Designing a minibinder against an ArsC family reductase

The target is an ArsC family reductase from Gammaproteobacteria.

Target sequence: MITVYGIKNCDTIKKARRWLEAHGIDYRFHDYRADGIDAALLNTFIAESGWQPLLNTRGTTWRKLDEATRNGITDAASAAALMTEMPAIIKRPLLCATGKPMLLGFSESSYQQFFDEV

Starting binder sequence: GDDDDGLSPEARFELQAAKFYRRLRGYEAFFRQARSEAQVETLERIGLRGIERLRREYRPEVVDRYAPRLLAAFRRGVRRARRRARRARRRRR

In silico complex, binder last:
Amino acid sequence: MITVYGIKNCDTIKKARRWLEAHGIDYRFHDYRADGIDAALLNTFIAESGWQPLLNTRGTTWRKLDEATRNGITDAASAAALMTEMPAIIKRPLLCATGKPMLLGFSESSYQQFFDEV
Amino acid sequence: GDDDDGLSPEARFELQAAKFYRRLRGYEAFFRQARSEAQVETLERIGLRGIERLRREYRPEVVDRYAPRLLAAFRRGVRRARRRARRARRRRR
Repeated sequence: MITVYGIKNCDTIKKARRWLEAHGIDYRFHDYRADGIDAALLNTFIAESGWQPLLNTRGTTWRKLDEATRNGITDAASAAALMTEMPAIIKRPLLCATGKPMLLGFSESSYQQFFDEV
Repeated sequence: GDDDDGLSPEARFELQAAKFYRRLRGYEAFFRQARSEAQVETLERIGLRGIERLRREYRPEVVDRYAPRLLAAFRRGVRRARRRARRARRRRR
């Protein structure tokens, strides 16, 4: 089973989905806003990659946070709470396939490599 | 949200109520992981902002019925987490 996680109306998500479809890869899209996000899902992501790589700290969502909140994101629980409330801050897309490490972000080369590996 | 058309008013009410309750359950889990008063304060700040957002986004009848209960339970969770964090600080000193 292949799952792409993210937010439906994001240009990078559209590029990733187009690439998968062009390569005949069956996949499920999980939209955080429509399909939900909870502590169990986030704990799975965090257990695999850690919480720091999952946060998009270069975007406007992070920059618009008040300083006290930004400075308080110092552990898995604070990061997960923030991701629950503001899914746009989660790095996207996240590509998951059974038996493979999760791939964060999209590029044509990283997706090609992901599906070329066993 | 307004993504789920076709539901009766009663079913939509129950769906929104369930979303409030699930949010609280998530915070109970996050509070159990906090080890310092600073961590509890951050979780409280994020959670109160989220609850206020839900108050604006959901139907008034859902908000009026469930938001006070959820806020009270959230505040109890904060108090318990603060007590745990204070005990942990004393053990380190």

All structures here, and every verdict on whether a change helps, harms or preserves binding, are computed rather than measured.

1. The binder's F30, in helix 1, rests against the target's A39, A80 and A81. What does F30I do? Result: The variant ranks far lower than the starting design, which remains the running best. No reliable bound structure emerges, so there are no new contacts to examine. Alanines offer only small methyl groups, and a broad ring probably covers them better than a shorter, branched side chain.

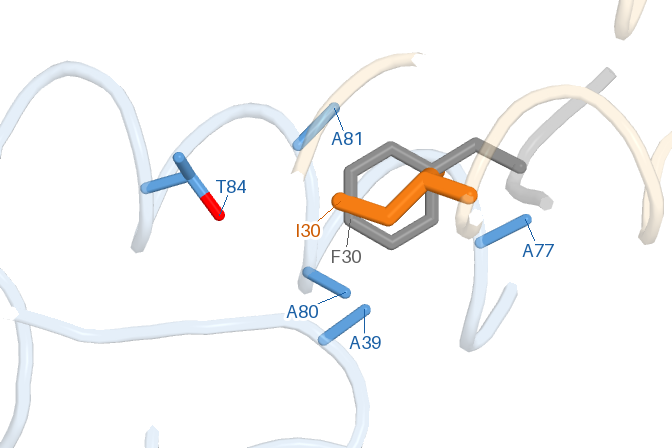
F30I near target A39, A77, A80, A81 and T84, with the old side chain gray, the new one orange and target residues blue. Each close-up shows one of several predicted models, with close polar atoms joined by dashes; the discussion ignores those that don't recur across predictions.

2. In helix 2, binder R45 lies against target A68 and T69. How does reversing its charge with R45E turn out? Result: The predicted effect is strongly negative, and the change is dropped. The glutamate only grazes target T69. Its shorter chain probably supplies less packing, and its negative charge may be unwelcome near target D66.

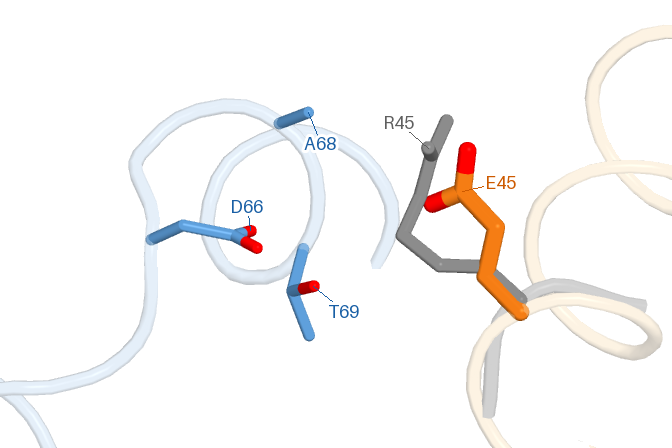
R45E beside target D66, A68 and T69.

3. What if F30V, R45T, I46W and R53K come together? Besides the F30 and R45 contacts above, binder I46 nestles among target T69, A81, L82 and E85, and binder R53 hydrogen bonds to the backbone of target E85. Result: This combination ranks far below the running best and cannot be placed on the target with confidence. Tryptophan may be too bulky for the space isoleucine fills, but no single change can be blamed.

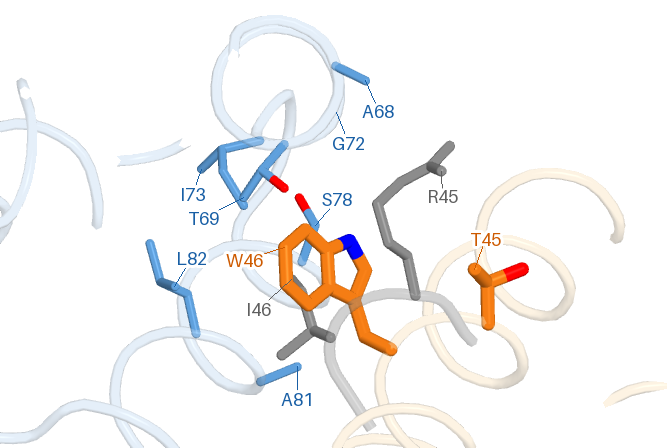
I46W and R45T with target A68, T69, G72, A81 and L82.

4. Binder Y27 touches target A81 and hydrogen bonds to target E85. The binder's F30 covers the alanine patch, its Q33 meets target A77, and its L43 skims target A77, S78 and A81. How does a design with Y27H, F30V, Q33M and L43Q fare? Result: It ranks much lower and is discarded, with no dependable model of the complex. Shrinking both aromatic residues and putting a polar glutamine near alanines could each contribute.

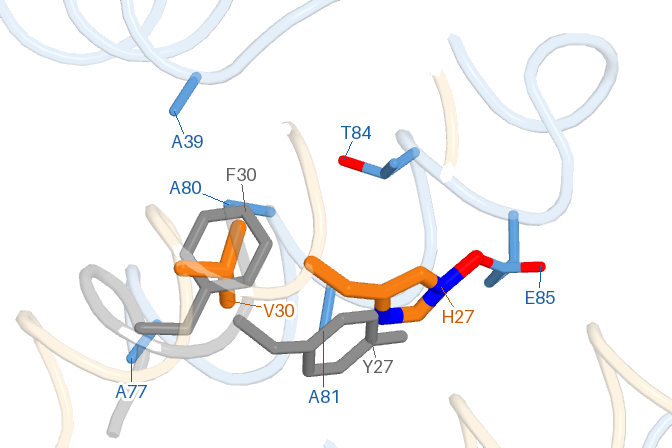
F30V and Y27H facing target A39, A80, A81, T84 and E85.

5. Binder L43 makes only glancing contact with target A77, S78 and A81. Does swapping it for its isomer, L43I, matter? Result: The predicted effect is positive, and this design becomes the running best. Isoleucine sits firmly against those same residues. Elsewhere, binder F30 gains contact with target T84, while binder Y27 loses its packing against target A81. Isoleucine branches closer to the backbone than leucine, which probably puts its bulk where these small target side chains can meet it.

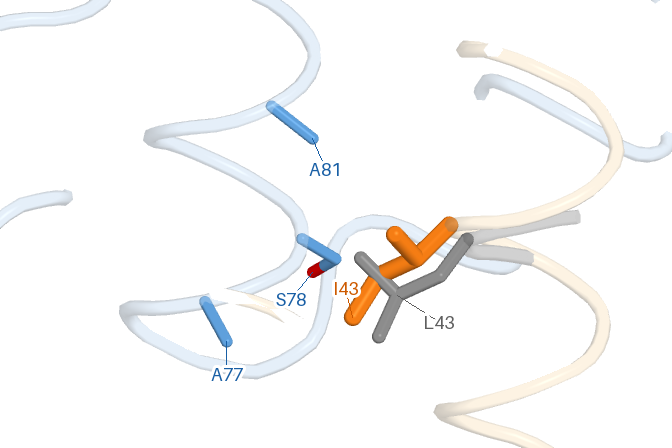
L43I against target A77, S78 and A81.

6. Binder R23 forms a salt bridge with target E85, and binder F30 covers the alanine patch and target T84. The binder's T42 leans on target G72, while its R45 now just brushes target D66, A68 and T69. What follows from R23Y, F30M, T42Y and R45K? Result: The design falls far lower in rank and is set aside. How it would sit on the target is uncertain. Tyrosine cannot replace arginine's charge and may crowd the target at binder position 42, though these effects are not separated.

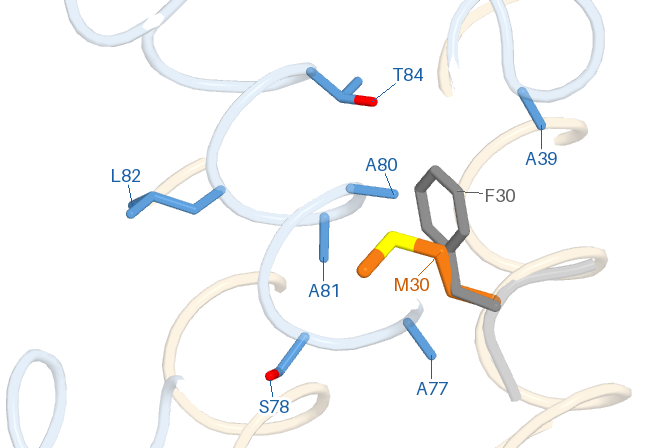
F30M, with the variant overlaid on the earlier design's pose, near target A39, A80, A81 and T84.

7. The binder's Y27 bonds to target E85, its F30 covers the alanine patch, its T42 meets target G72, and its I43 fits against target A77, S78 and A81. What is the effect of Y27F, F30A, T42A and I43L? Result: The predicted effect is large and negative, so the running best stands. No convincing complex is found. Removing hydroxyls and a ring while undoing step 5 plausibly strips away too much of the interface.

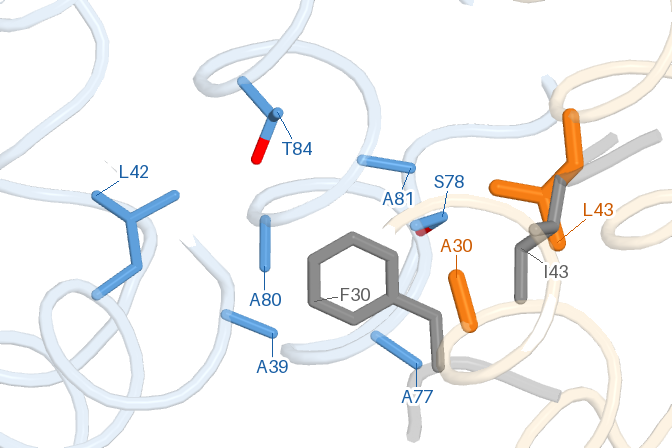
F30A and I43L with target A39, A77, S78, A80 and A81.

8. How do Y27F, Q39E, T42A and I51V perform together? Binder Y27 and Q39 hydrogen bond to target E85 and D75 respectively, binder T42 touches target G72, and binder I51 has no consistent target contact. Result: They rank far lower, and none is kept. Binder F27 hardly reaches target E85, and binder E39 puts a negative charge beside target D75. Binder A42 still meets target G72, but binder I46 loses target T69. Charge repulsion and lost hydrogen bonds are likely causes, in unknown proportions.

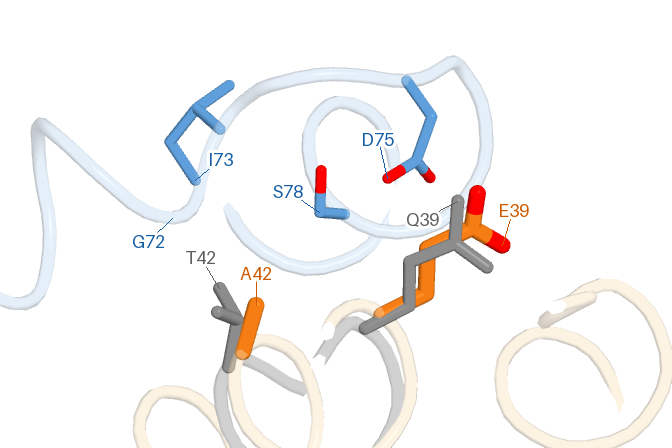
T42A and Q39E beside target G72, I73, D75 and S78.

9. With I43 in the binder, its F30 spans target A39, A80, A81 and T84. How does F30I alone behave in this setting? Result: Again the predicted effect is strongly negative, and phenylalanine stays. This time the complex can be modelled: isoleucine contacts target A77, A80 and A81 but misses A39 and T84. This suggests that hydrophobicity is not enough, and that the ring's shape and reach matter.

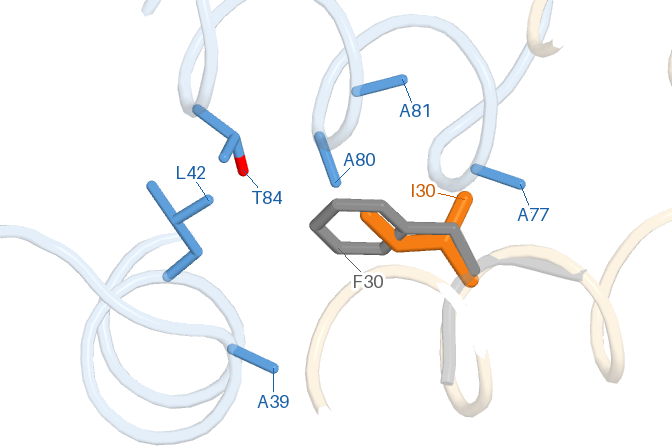
F30I among target A39, L42, A77, A80, A81 and T84.

10. Binder Y27 and R53 both engage target E85, the arginine now through a salt bridge. Binder Q39 bonds to target D75, and binder T42 rests on target G72. Where do Y27K, Q39K, T42Y and R53I leave the design? Result: It lands far lower than the running best, without a trustworthy bound arrangement. Lysines might seem suited to these acidic partners, but any benefit is perhaps outweighed by the lost salt bridge or the bulky new tyrosine.

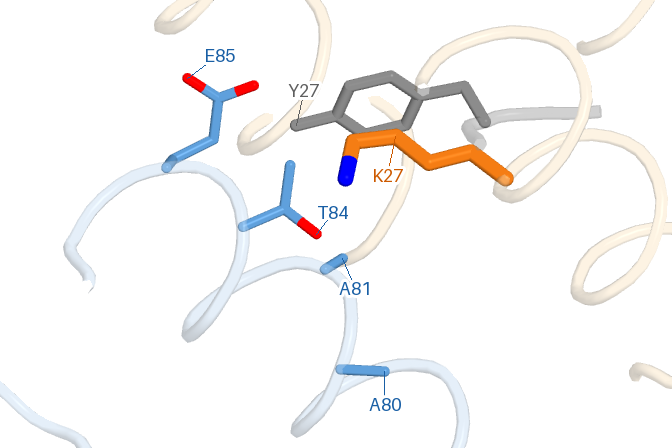
Y27K, with the variant superimposed on the earlier design's pose, near target A80, A81, T84 and E85.

11. Methionine is hydrophobic, long and flexible. What happens when F30M alone replaces the ring lying across target A39, A80, A81 and T84? Result: The variant ranks much lower and is not carried forward. Methionine keeps only target A80 and A81. The target's S78 gains contact with binder T42 but loses binder I43, and binder R22 parts from target D38. A flexible chain seems a poor substitute for a flat, rigid ring on this patch.

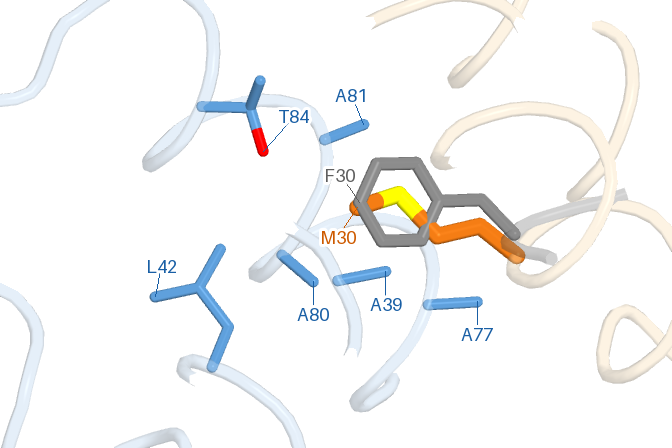
F30M among target A39, L42, A77, A80, A81 and T84.

12. Binder G1, D2 and A38 make no lasting contact with the target, while binder Q39 touches and hydrogen bonds to target D75. What comes of G1S, D2E, A38E and Q39S? Result: The design ranks higher and becomes the running best, with all four changes kept. Binder S39 preserves the bond to target D75, binder E38 lightly brushes target N71, G72 and T74, and the first two binder residues remain unengaged. Binder T42 gains a hydrogen bond to the backbone of target G72. The smaller serine may let helix 2 settle more closely, but its contribution is not isolated.

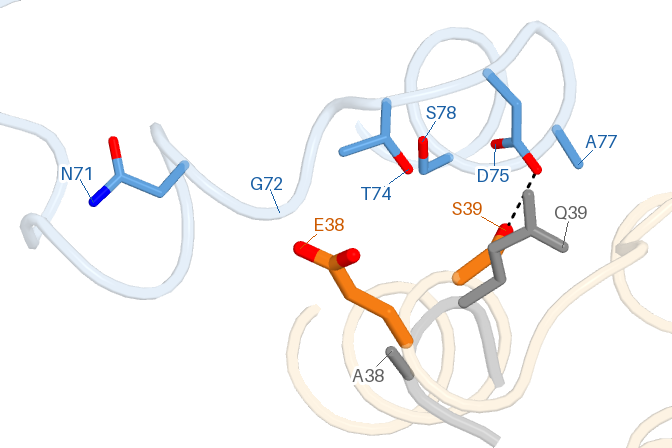
Q39S and A38E near target N71, G72, T74 and D75.

13. What is predicted for F30L, S39E, T42A and Y66L? The binder's F30 covers its usual patch, its S39 bonds to target D75, and its T42 bonds to target G72 and touches target S78. Binder Y66, in helix 3, has no steady partner on the target. Result: The effect is negative, and the running best is unchanged. The binder shifts, with its L30 retaining the ring's partners, its E39 meeting target A77, and its A42 meeting target A77 and S78. Binder R45 gains a bond to the backbone of target G72, but binder Y27 loses target E85. The new contacts apparently fail to repay the hydrogen bonds lost at binder positions 27, 39 and 42.

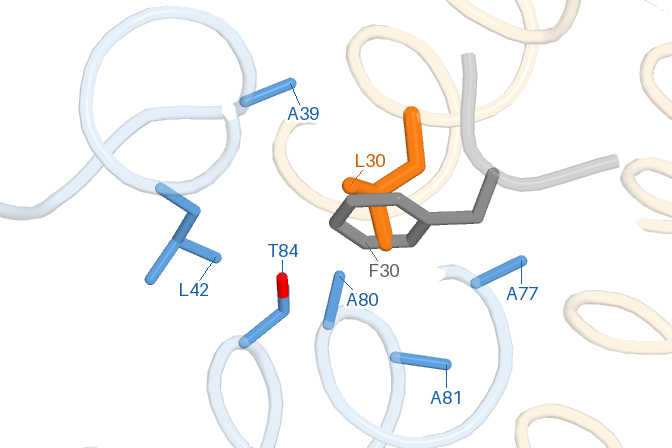
F30L with target A39, L42, A77, A80, A81 and T84.

14. Binder F30 and I43 press against the target helix bearing A81, binder Q33 grazes target N43 and A77, and binder R53 pairs with target E85. How does the set F30L, Q33D, I43L and R53K compare? Result: It ranks far lower and is rejected. Binder L30 reaches only target A80 and A81, and binder K53 makes no stable target contact, while binder D33 and L43 keep their predecessors' partners. Reduced coverage of the patch and the missing salt bridge are plausible causes.

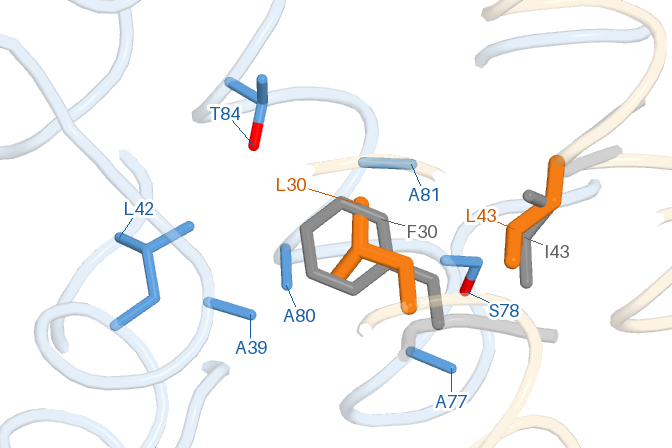
F30L and I43L facing target A39, A77, S78, A80, A81 and T84.

15. Binder Y27 lies against target E85 and hydrogen bonds to it. What does Y27F, which removes only the hydroxyl, do by itself? Result: The predicted effect is negative, so tyrosine is retained. Phenylalanine contacts both A81 and E85 of the target but cannot form the hydrogen bond. Since ring packing survives, the hydroxyl's bond to the carboxylate is probably what gives tyrosine its advantage.

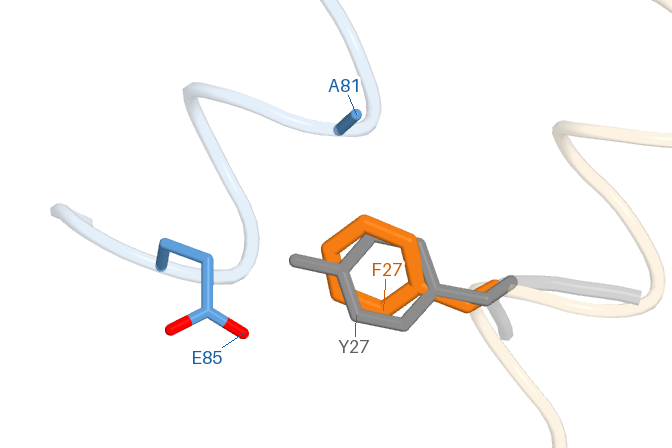
Y27F beside target A81 and E85.

16. Binder S1 has no regular target contact, binder F30 spans the alanine patch, binder T42 bonds to target G72, and binder R53 pairs with target E85. What about S1M, F30H, T42H and R53Y? Result: A much lower rank leaves the running best in place. Binder H30 keeps the alanines and hydrogen bonds to target T84, and binder Q33 gains a bond to target N43. However, binder H42 touches target G72 without bonding, and binder M1 and Y53 are unengaged. Binder I46 loses target T69, and binder R49 loses target D66 and T69. These losses along helix 2 probably outweigh the new bonds.

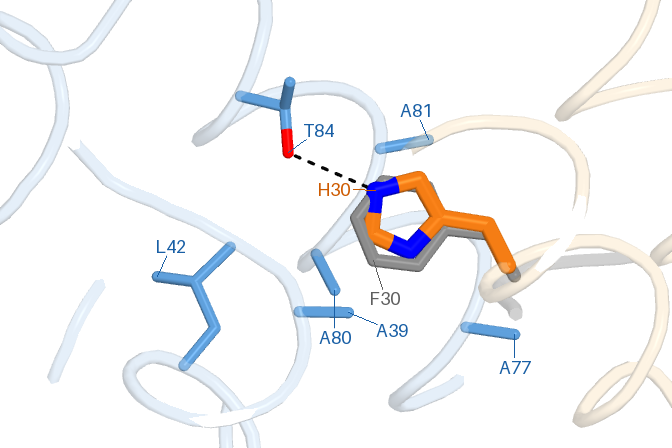
F30H near target A39, L42, A77, A80, A81 and T84.

17. Binder E2 has no persistent target contact, binder S39 and T42 bond to target D75 and G72 respectively, and binder I43 sits against target A77, S78 and A81. How do E2D, S39Q, T42V and I43L turn out? Result: The predicted effect is strongly negative, and none is adopted. Binder D2 stays unengaged and binder Q39 still bonds to target D75, but binder V42 lacks the hydroxyl to bond with target G72, and binder L43 only skims its partners. Binder Q33 gains target A77, while binder F30 loses target T84 and binder I46 loses target T69. The looser leucine fit echoes step 5, although the other changes may share responsibility.

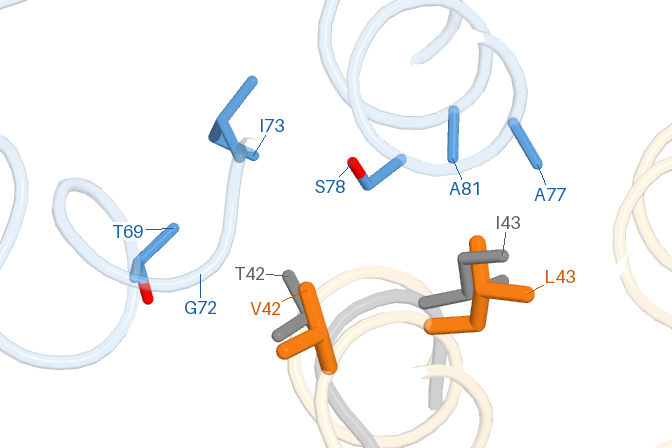
T42V and I43L with target T69, G72, I73, A77, S78 and A81.

The best design overall comes from step 12. It carries G1S, D2E, A38E, Q39S and L43I, ranks higher than the start, and has a confidently predicted interface.

Final binder sequence: SEDDDGLSPEARFELQAAKFYRRLRGYEAFFRQARSEESVETIERIGLRGIERLRREYRPEVVDRYAPRLLAAFRRGVRRARRRARRARRRRR

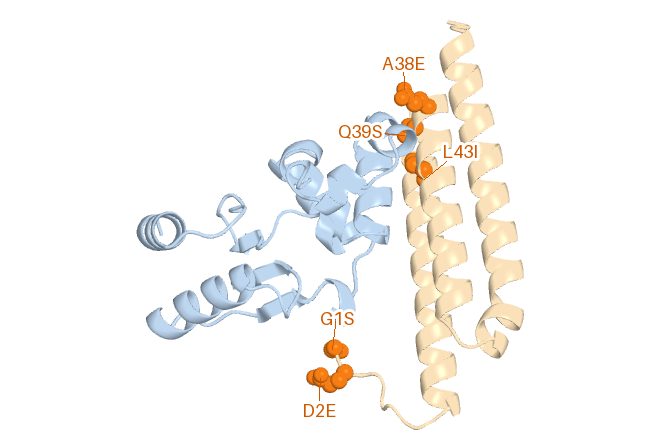
The whole final complex, with the target pale blue, the binder pale orange and side chains that differ from the start as orange spheres.

The predictions favor a binder that lays closely fitting hydrophobic side chains over the target's alanine-rich surface. Binder position 30 prefers phenylalanine, spanning target A39, A80, A81 and T84: isoleucine and methionine each rank far lower alone, and every combination replacing it also ranks lower. Binder position 43 prefers isoleucine to leucine against target A77, S78 and A81. Binder I46 extends this core toward target T69 and L82, though it is never changed alone.

Around the core, the predictions favor hydrogen bond donors and positive charges. Tyrosine at binder position 27, bonding to target E85, has direct support, as does arginine over glutamate at binder position 45. Evidence from modelled contacts and combined changes is less direct. It points to small hydroxyl side chains at binder S39 and T42, for target D75 and the backbone of target G72, and to arginines at binder positions 23 and 53 for target E85 and at binder position 49 for target D66. The predictions argue against giving up the central phenyl ring, removing those hydroxyls, putting bulky rings at binder positions 42 or 46, and placing acidic side chains directly opposite target D66 or D75.